# Mutating a nanobody against a Terriglobus cupin domain-containing protein

The nanobody covers a surface made mostly of proline-rich loops, along with a little helix and strand, on a cupin domain-containing protein from Terriglobus. All structures and binding outcomes here are computed, not measured.

Target sequence: MFGEPVELVLTSDKTNGMFSIGRQTCKPGSGTPPHVHQHEDEVFSVVTGHFEIFNGESWTEIPKNGIIFAPRGGVHCFRNCGDTDGTIQFICSGDRFDIFLEGLSRYVLPQDVQAIVDYSATYGITYPTLPPPSA

Starting nanobody: QVQLQESGGGLVQAGGSLRLSCVASGRSLSDFIAVWFRQAPGKERKFVAAIQGGSTYYAESVKGRFTISRDNAKNTVHLQMNSLKPEDTAVYYCHSFKLPEPYGYWGKGTQVTVSS

Modelled complex:
């Protein structure tokens, strides 16, 4: 996802379409762009290292042995705030996000930035810091 | 406050050249991805070129004619446009972003008009 590997630990087809679980390994300072989900709620936890979640106003580190909840409709992103590679885990509600991530893997930044935005919009995912969707 | 300002647009004959500049103020954007887009009247915005670190990327329609470059000392990104065609007529916008930065930045655009 965005140039860093993502593992689908549990796909939504195995949970009767209720949720999926994924993990992403990130280099120091790496993460996702700020984004908004129309259809998914997310729970973040740390497998290894240190991660912060942006909530639209400020960054909060995910507590050791804890979680941060990111409801749909809010702006959020994560970043590795440690000095080594780390792994973040996300639980995502519904039956579309794991499929979305598989399709997203076809695109690379920076040349595919408009395609990423357009593809994401078809899943109800938007990015405040990237170009708006074409249509 | 951070601002991007494009310059260097104008009217040029087909086959001519223009050099666009995008100057950032308020913060260094040397570690950001910089992208040029263009938008013709009544058309959707299209990717033109991007630079990230030392790597450059181009839309197929401009490869071999356009060159993107960056001068980090001047906080400026350039787009050298050679062998211009009427199809290159558009407003050209610069945009900068960085993952996972909470803010992205846009310029106001500069008009390029290529007459036949």
């Amino acid at each position: 996802m965005f140039g860093e590997p993502v593992e689908l630990v549990l796909t939504s087809d195995k949970t009767n379409g209720m949720f999926s679980i994924g993990r992403q390994t990130c280099k120091p300072g790496s993460g996702t762009p700020p984004h908004v989900h129309q259809h998914e709620d997310e729970v973040f936890s740390v497998v290894t290292g240190h991660f912060e979640i942006f909530n639209g106003e400020s960054w909060t580190e995910i507590p050791k042995n804890g979680i941060i909840f990111a409801p749909r409709g809010g702006v959020h992103c994560f970043r590795n705030c440690g000095d080594t590679d780390g792994t973040i885990q996300f639980i995502c509600s519904g039956d579309r996000f794991d499929i979305f991530l598989e399709g997203l893997s076809r695109y690379v930044l920076p040349q595919d930035v408009q395609a990423i935005v357009d593809y994401s919009a078809t899943y109800g995912i938007t990015y405040p810091t990237l170009p708006p969707p074409s249509a | 406050q951070v601002q991007l300002q494009e310059s260097g647009g104008g009217l040029v004959q087909a086959g001519g050249s223009l050099r666009l500049s995008c100057v950032a103020s308020g913060r260094s954007l040397s570690d950001f991805i910089a992208v040029w887009f263009r938008q013709a009247p009544g058309k959707e915005r299209k990717f033109v070129a991007a630079i990230q670190g030392g790597s450059t990327y181009y839309a197929e329609s401009v490869k071999g004619r356009f060159t993107i470059s960056r001068d980090n000392a001047k906080n400026t990104v350039h787009l050298q446009m050679n062998s211009l065609k009427p199809e290159d007529t558009a407003v050209y916008y610069c945009h900068s972003f960085k993952l996972p930065e909470p803010y992205g930045y846009w310029g106001k655009g500069t008009q390029v008009t290529v007459s036949s």

Numbering is sequential along each chain and follows no antibody scheme. CDR1, CDR2 and CDR3 are the binder's variable loops. Each mutant is made from, and compared with, the running best.

## Tyr57 to Arg

The binder's Tyr57, in CDR2, lies against target Pro110 and Gln111. With arginine there, the binder ends up binding far worse in the prediction. The mutant cannot be placed reliably on the target, so its contacts are unknown. A flexible, charged side chain may be a poor substitute for an aromatic ring beside proline.

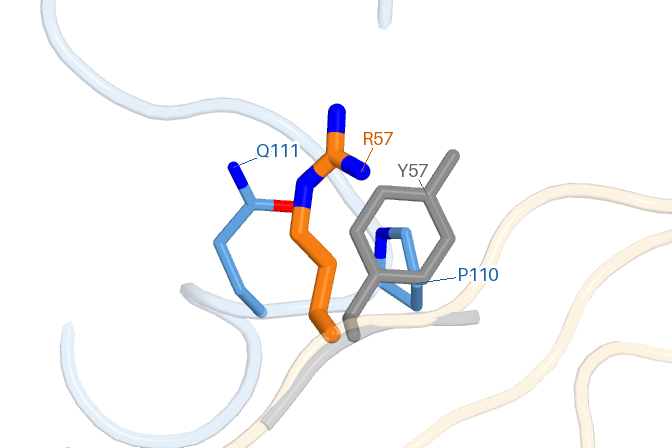
Tyr57 to Arg near target Pro110 and Gln111, with the old side chain gray, the new one orange and target residues blue. Here and below, any dashes link polar atoms that lie close in one sampled model; the text follows the consensus of the predictions, so the two can differ.

## His95 to Thr and Glu101 to Leu

In the binder's CDR3, His95 hydrogen-bonds to the backbone of target Thr129, while Glu101 grazes target Pro34 and Thr129. With both mutations installed, the nanobody is predicted to be an inferior binder.

Thr95 touches target Pro131 but makes no hydrogen bond, Leu101 stays peripheral, and binder Phe97 and Leu99 lose target Leu109. The missing bond may matter, though neither mutation is isolated.

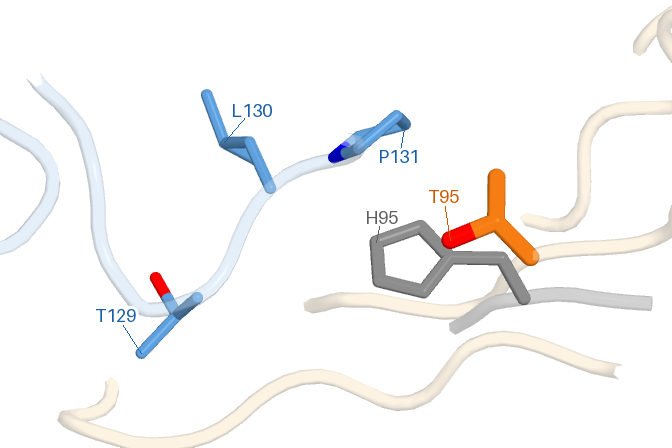
His95 to Thr beside target Thr129, Leu130 and Pro131.

## Pro100 to Thr and Gly104 to Ala

Binder Pro100 rests on target Ser30, Gly31, Trp59 and Arg79, and Gly104, also in CDR3, just reaches target Thr129. Predicted binding after the two mutations is stronger, and this mutant becomes the running best.

Thr100 keeps the Gly31 and Arg79 contacts and hydrogen-bonds to Arg79 through its own backbone, while Ala104 settles against Thr129. Either gain could outweigh the lost contact with Trp59, so the credit cannot be assigned.

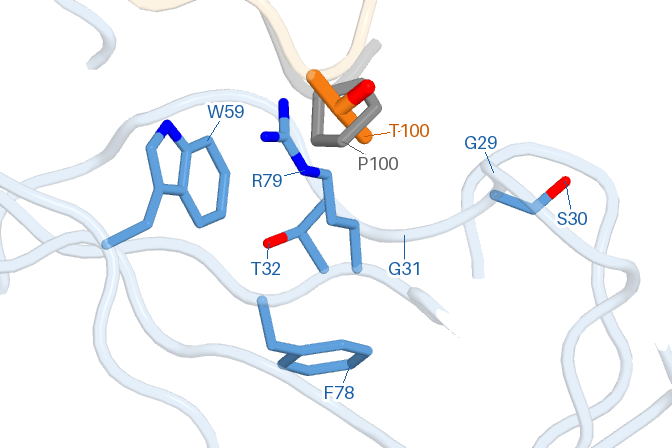
Pro100 to Thr among target Gly29 through Thr32, Trp59, Phe78 and Arg79.

## Pro102 to Gly

The binder's Pro102, in CDR3, sits against Phe54 on a target strand. Taken on its own, glycine appears to disfavor binding in the model. It only brushes target Pro34, Phe54 and Thr129. Removing the proline ring probably costs both a nonpolar contact and some loop rigidity.

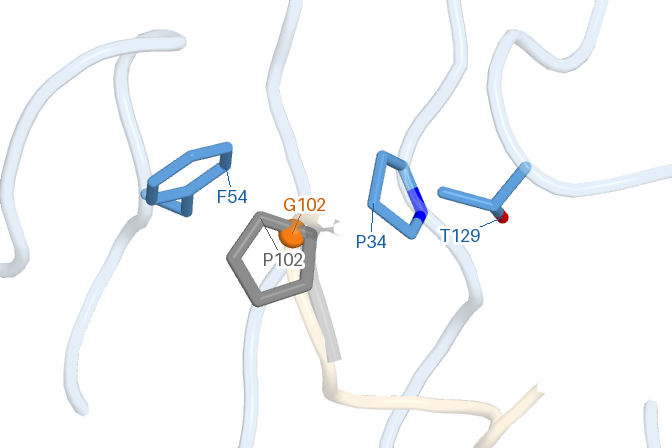
Pro102 to Gly near target Pro34, Phe54 and Thr129.

## Tyr57 to Trp

This mutation enlarges the binder ring that covers target Pro110 and Gln111. In that event, affinity is expected to decrease. Trp57 keeps both contacts and adds a hydrogen bond to Gln111, so the contacts do not explain the decline. An extra hydrogen bond is no guarantee of improvement.

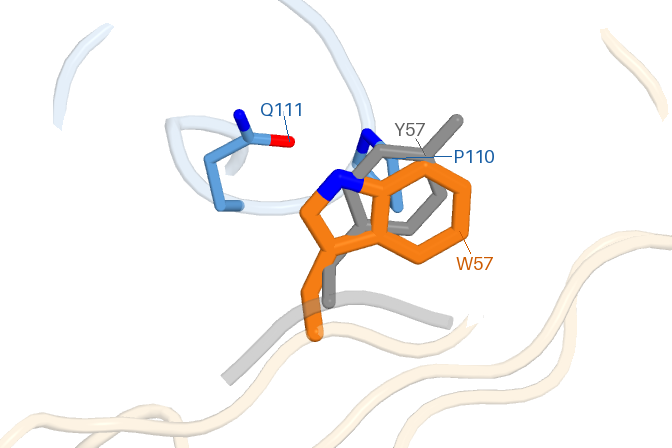
Tyr57 to Trp beside target Pro110 and Gln111.

## Tyr57 to Phe

Here the same binder tyrosine, over target Pro110 and Gln111, gives up its hydroxyl. Introducing phenylalanine is predicted to leave binding about the same, and the running best keeps tyrosine. Phe57 touches both target residues, suggesting that the six-membered ring does the work.

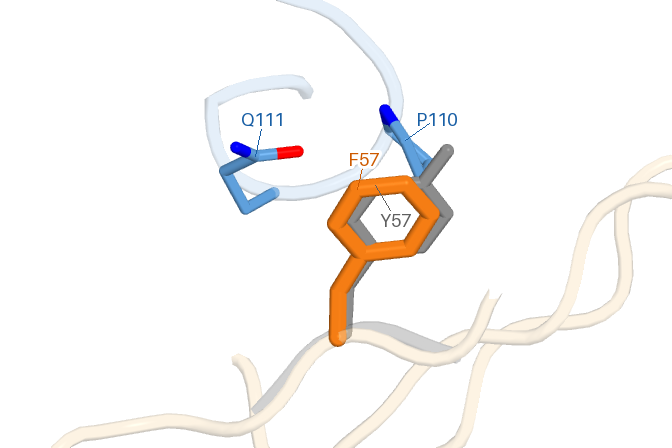
Tyr57 to Phe beside target Pro110 and Gln111.

## Tyr103 to Glu

Binder Tyr103, in CDR3, has only a glancing contact with target Thr129. As for glutamate here, the binder ends up with better predicted binding, and the mutation is carried forward. Glu103 is just as marginal to the interface, so direct contacts offer no explanation. Longer-range electrostatics or a change in the loop's preferred shape are possibilities.

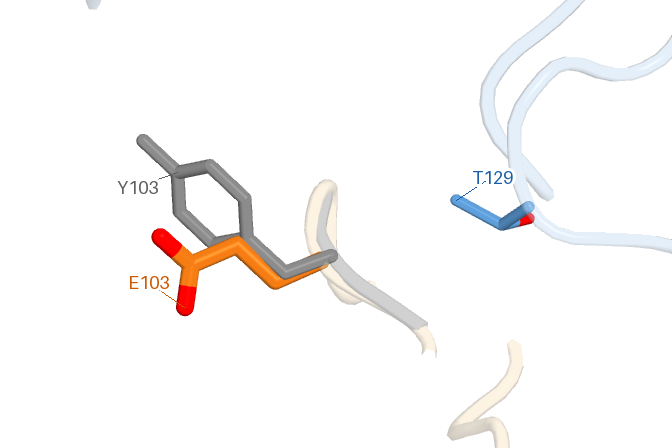
Tyr103 to Glu near target Thr129.

## Glu101 to Ile and Ala104 to Val

Binder Glu101 skims target Pro34 and Thr129, and Ala104 lies against that same threonine. With isoleucine and valine installed, the mutant is computed to be a far inferior binder.

The contacts are essentially unchanged and do not account for the drop. Both new residues branch close to the backbone and might strain CDR3, or the lost charge might matter.

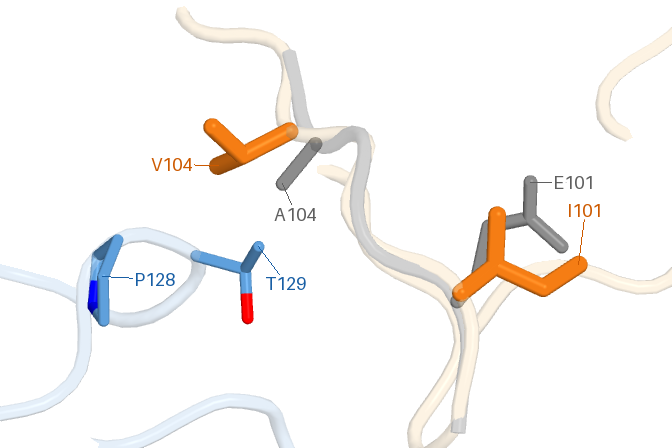
Ala104 to Val and Glu101 to Ile, with target Pro128 and Thr129.

## Leu99 to Val

In the running best, CDR3 residue Leu99 touches target Phe2 and Pro33. Modelled binding after the change to valine is stronger, making this the new running best.

Val99 meets target Thr32 and Pro33, and binder Glu101 now forms a salt bridge with target Arg79. The shorter side chain plausibly lets CDR3 settle where those charges can pair, so part of the benefit may arise two residues from the mutation.

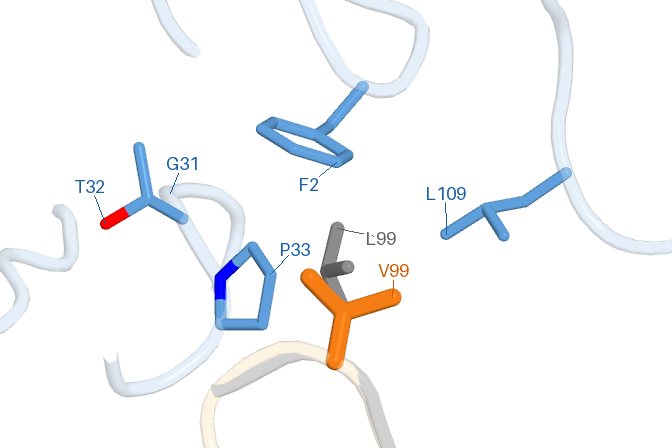
Leu99 to Val among target Phe2, Gly31, Thr32, Pro33 and Leu109.

## Phe97 to Ile

Binder Phe97, in CDR3, spans target Leu109 and Leu130. By itself, isoleucine appears to disfavor predicted binding. Ile97 reaches only Leu130, and the salt bridge from binder Glu101 to target Arg79 disappears. The ring's reach is probably needed to join the two leucines and steady the loop.

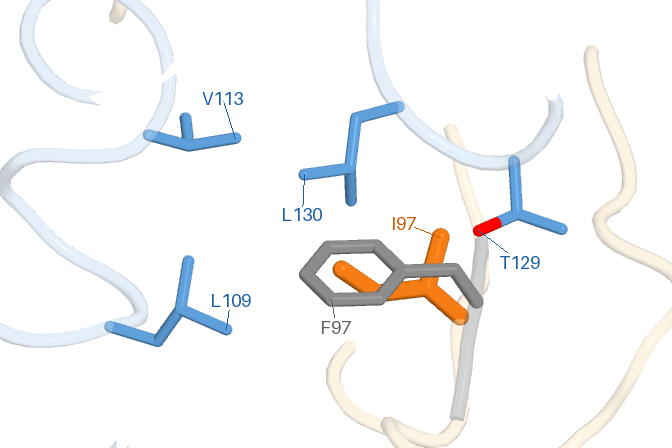
Phe97 to Ile among target Leu109, Val113, Thr129 and Leu130.

## Thr100 to Ile

Binder Thr100 now contacts target Ser30, Gly31 and Arg79, with one hydrogen bond to the backbone of target Gly29 and another from its own backbone to Arg79. With isoleucine in its place, affinity is predicted to decrease.

Ile100 keeps the three contacts, but both hydrogen bonds and the Glu101 salt bridge go. Since isoleucine shares threonine's branching, the likely cause is the missing hydroxyl or the added bulk.

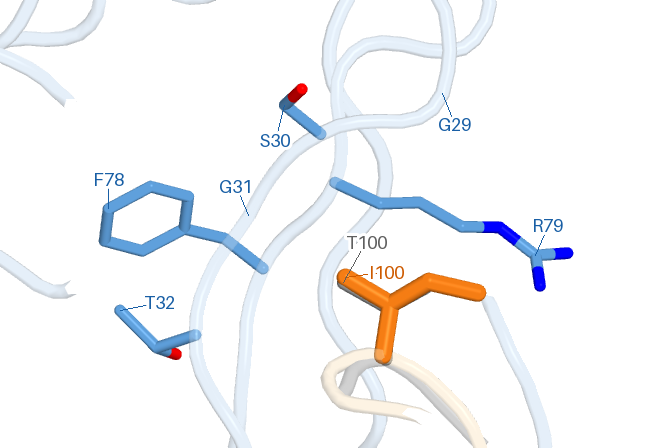
Thr100 to Ile beside target Gly29 through Thr32, Phe78 and Arg79.

## Val99 to Leu and Thr100 to Pro

These mutations restore two starting residues. Binder Val99 touches target Thr32 and Pro33, and Thr100 bonds to target Gly29 and Arg79. Introducing the pair lowers computed binding.

Leu99 adds target Phe2 and Leu109, and Pro100 regains target Trp59, but the two hydrogen bonds and the salt bridge are lost. This patch seems to reward well-placed polar bonds over extra nonpolar contact.

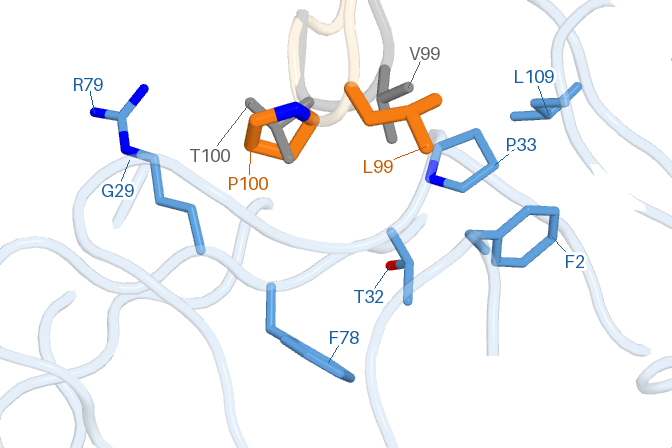
Thr100 to Pro and Val99 to Leu, with target residues including Gly29, Pro33, Arg79 and Leu109.

## Ile33 to Leu

The binder's Ile33, in CDR1, leans on target Pro110. With leucine, the binder ends up binding worse in the model. Leu33 still meets Pro110, but binder Tyr57 loses target Gln111, and binder Trp106 trades target Pro131 for Thr129. Moving a branch point may be enough to shift how the whole nanobody sits.

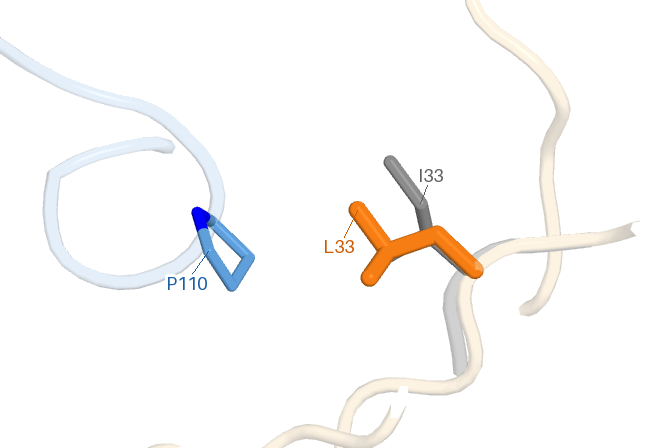
Ile33 to Leu beside target Pro110.

## Ala50 to Arg

Binder Ala50, in CDR2, also touches target Pro110. With arginine installed, the nanobody is predicted to be a far inferior binder. No dependable bound arrangement emerges. The likeliest reading is that a space suited to a methyl group cannot take a long, charged side chain.

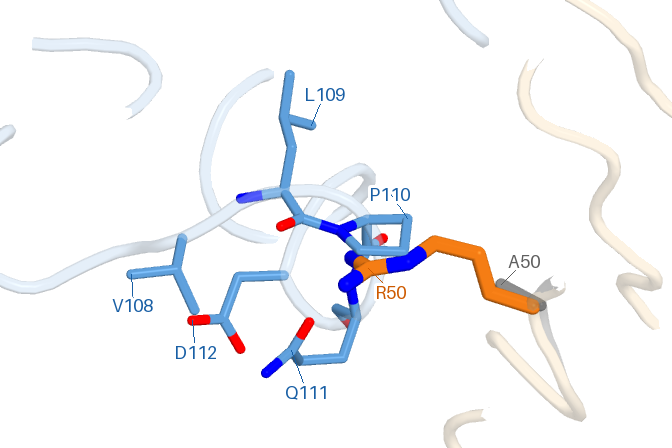
Ala50 to Arg laid onto the earlier design's pose, beside target Val108 through Asp112.

## Tyr57 to Arg and Thr100 to Ile

Binder Tyr57 covers target Pro110 and Gln111, while Thr100 bonds to target Gly29 and Arg79. Predicted binding after both mutations is much weaker.

Arg57 hydrogen-bonds to the Gln111 backbone but leaves Pro110, and Ile100 retains only target Ser30 and Gly31. Binder Phe37, Phe47 and Ala50 also lose contacts. Each mutation is unfavorable alone, so both probably contribute.

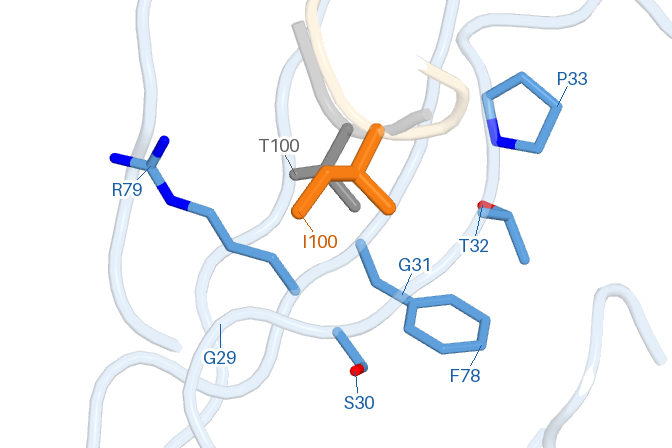
Thr100 to Ile with target Gly29 through Pro33, Phe78 and Arg79.

## Tyr57 to Ser and Ala104 to Val

Binder Tyr57 lies over target Pro110 and Gln111, and Ala104 against target Thr129. In the event of both mutations, affinity is expected to fall sharply.

Ser57 holds only Gln111, Val104 stays on Thr129, and binder Phe37, Phe47 and Phe97 lose contacts. Removing the ring is a plausible cause, but Val104 also appears in an earlier steep decline and may share the blame.

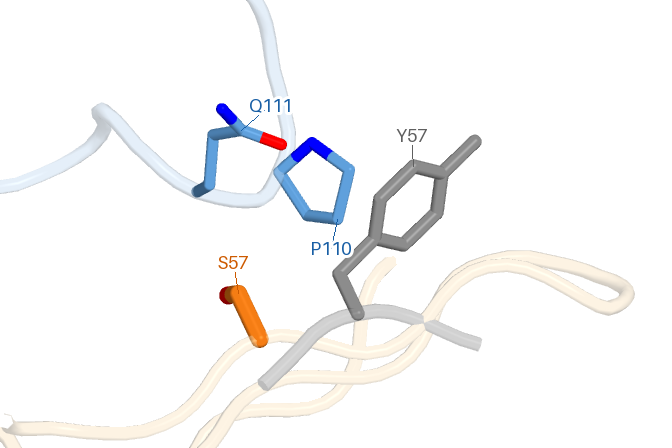
Tyr57 to Ser beside target Pro110 and Gln111.

## His95 to Leu and Val99 to Pro

Binder His95 bonds to the backbone of target Thr129 and touches Leu130 beside it, while Val99 meets target Thr32 and Pro33. Introducing leucine and proline greatly lowers predicted binding.

Leu95 moves to target Pro131, Pro99 moves to target Leu109, and binder Thr100 and Glu101 lose their bonds to target Arg79. Leucine's side chain cannot hydrogen-bond, and proline may redirect CDR3, but their effects cannot be separated.

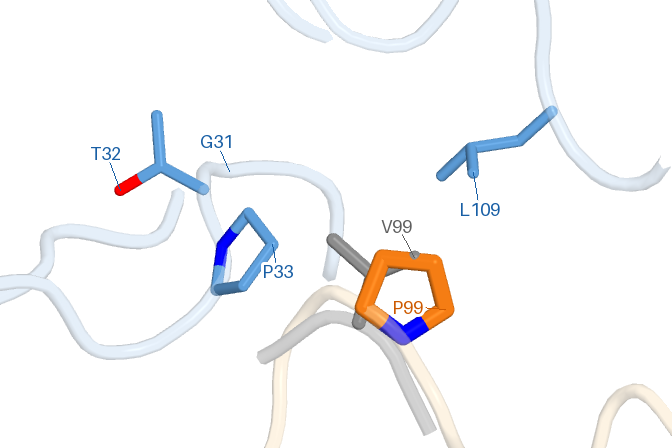
Val99 to Pro near target Gly31, Thr32, Pro33 and Leu109.

## The design with Thr100, Ala104, Glu103 and Val99

The overall best carries Pro100 to Thr, Gly104 to Ala, Tyr103 to Glu and Leu99 to Val, all in CDR3. It is predicted to bind far better than the starting nanobody, and its interface is modelled with confidence.

Final sequence: QVQLQESGGGLVQAGGSLRLSCVASGRSLSDFIAVWFRQAPGKERKFVAAIQGGSTYYAESVKGRFTISRDNAKNTVHLQMNSLKPEDTAVYYCHSFKVTEPEAYWGKGTQVTVSS

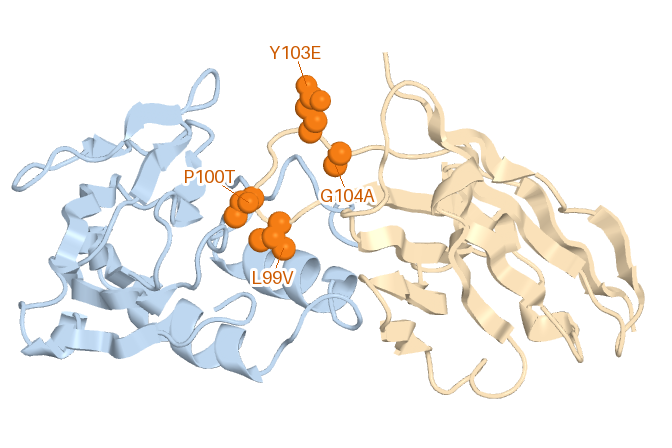
The whole final complex, with the target pale blue, the binder pale orange and side chains that differ from the start as orange spheres.

## What this target wants from a binder

Around target Gly29 through Pro33 and Arg79, the predictions favor compact side chains and polar bonds: valine at binder position 99, a hydrogen-bonding threonine at 100 and a glutamate at 101 to pair with the arginine. Elsewhere in CDR3, they favor Phe97 across target Leu109 and Leu130, Pro102 on target Phe54, and glutamate over tyrosine at 103. His95, bonded to the target's Thr129 backbone, and a small Ala104 also look worth keeping, though both are tested only in pairs.

Around target Pro110 and Gln111, the predictions favor a close nonpolar fit from binder Ile33, a small Ala50, and tyrosine or phenylalanine at 57. Framework residues Phe37, Arg45, Phe47 and Trp106 complete the interface but remain untested.

The changes to avoid are arginine at binder position 50 or 57, tryptophan at 57, leucine at 33, removal of the ring at 97 or 102, and CDR3 mutations that give up the bonds to target Gly29 and Arg79 for more hydrophobic contact.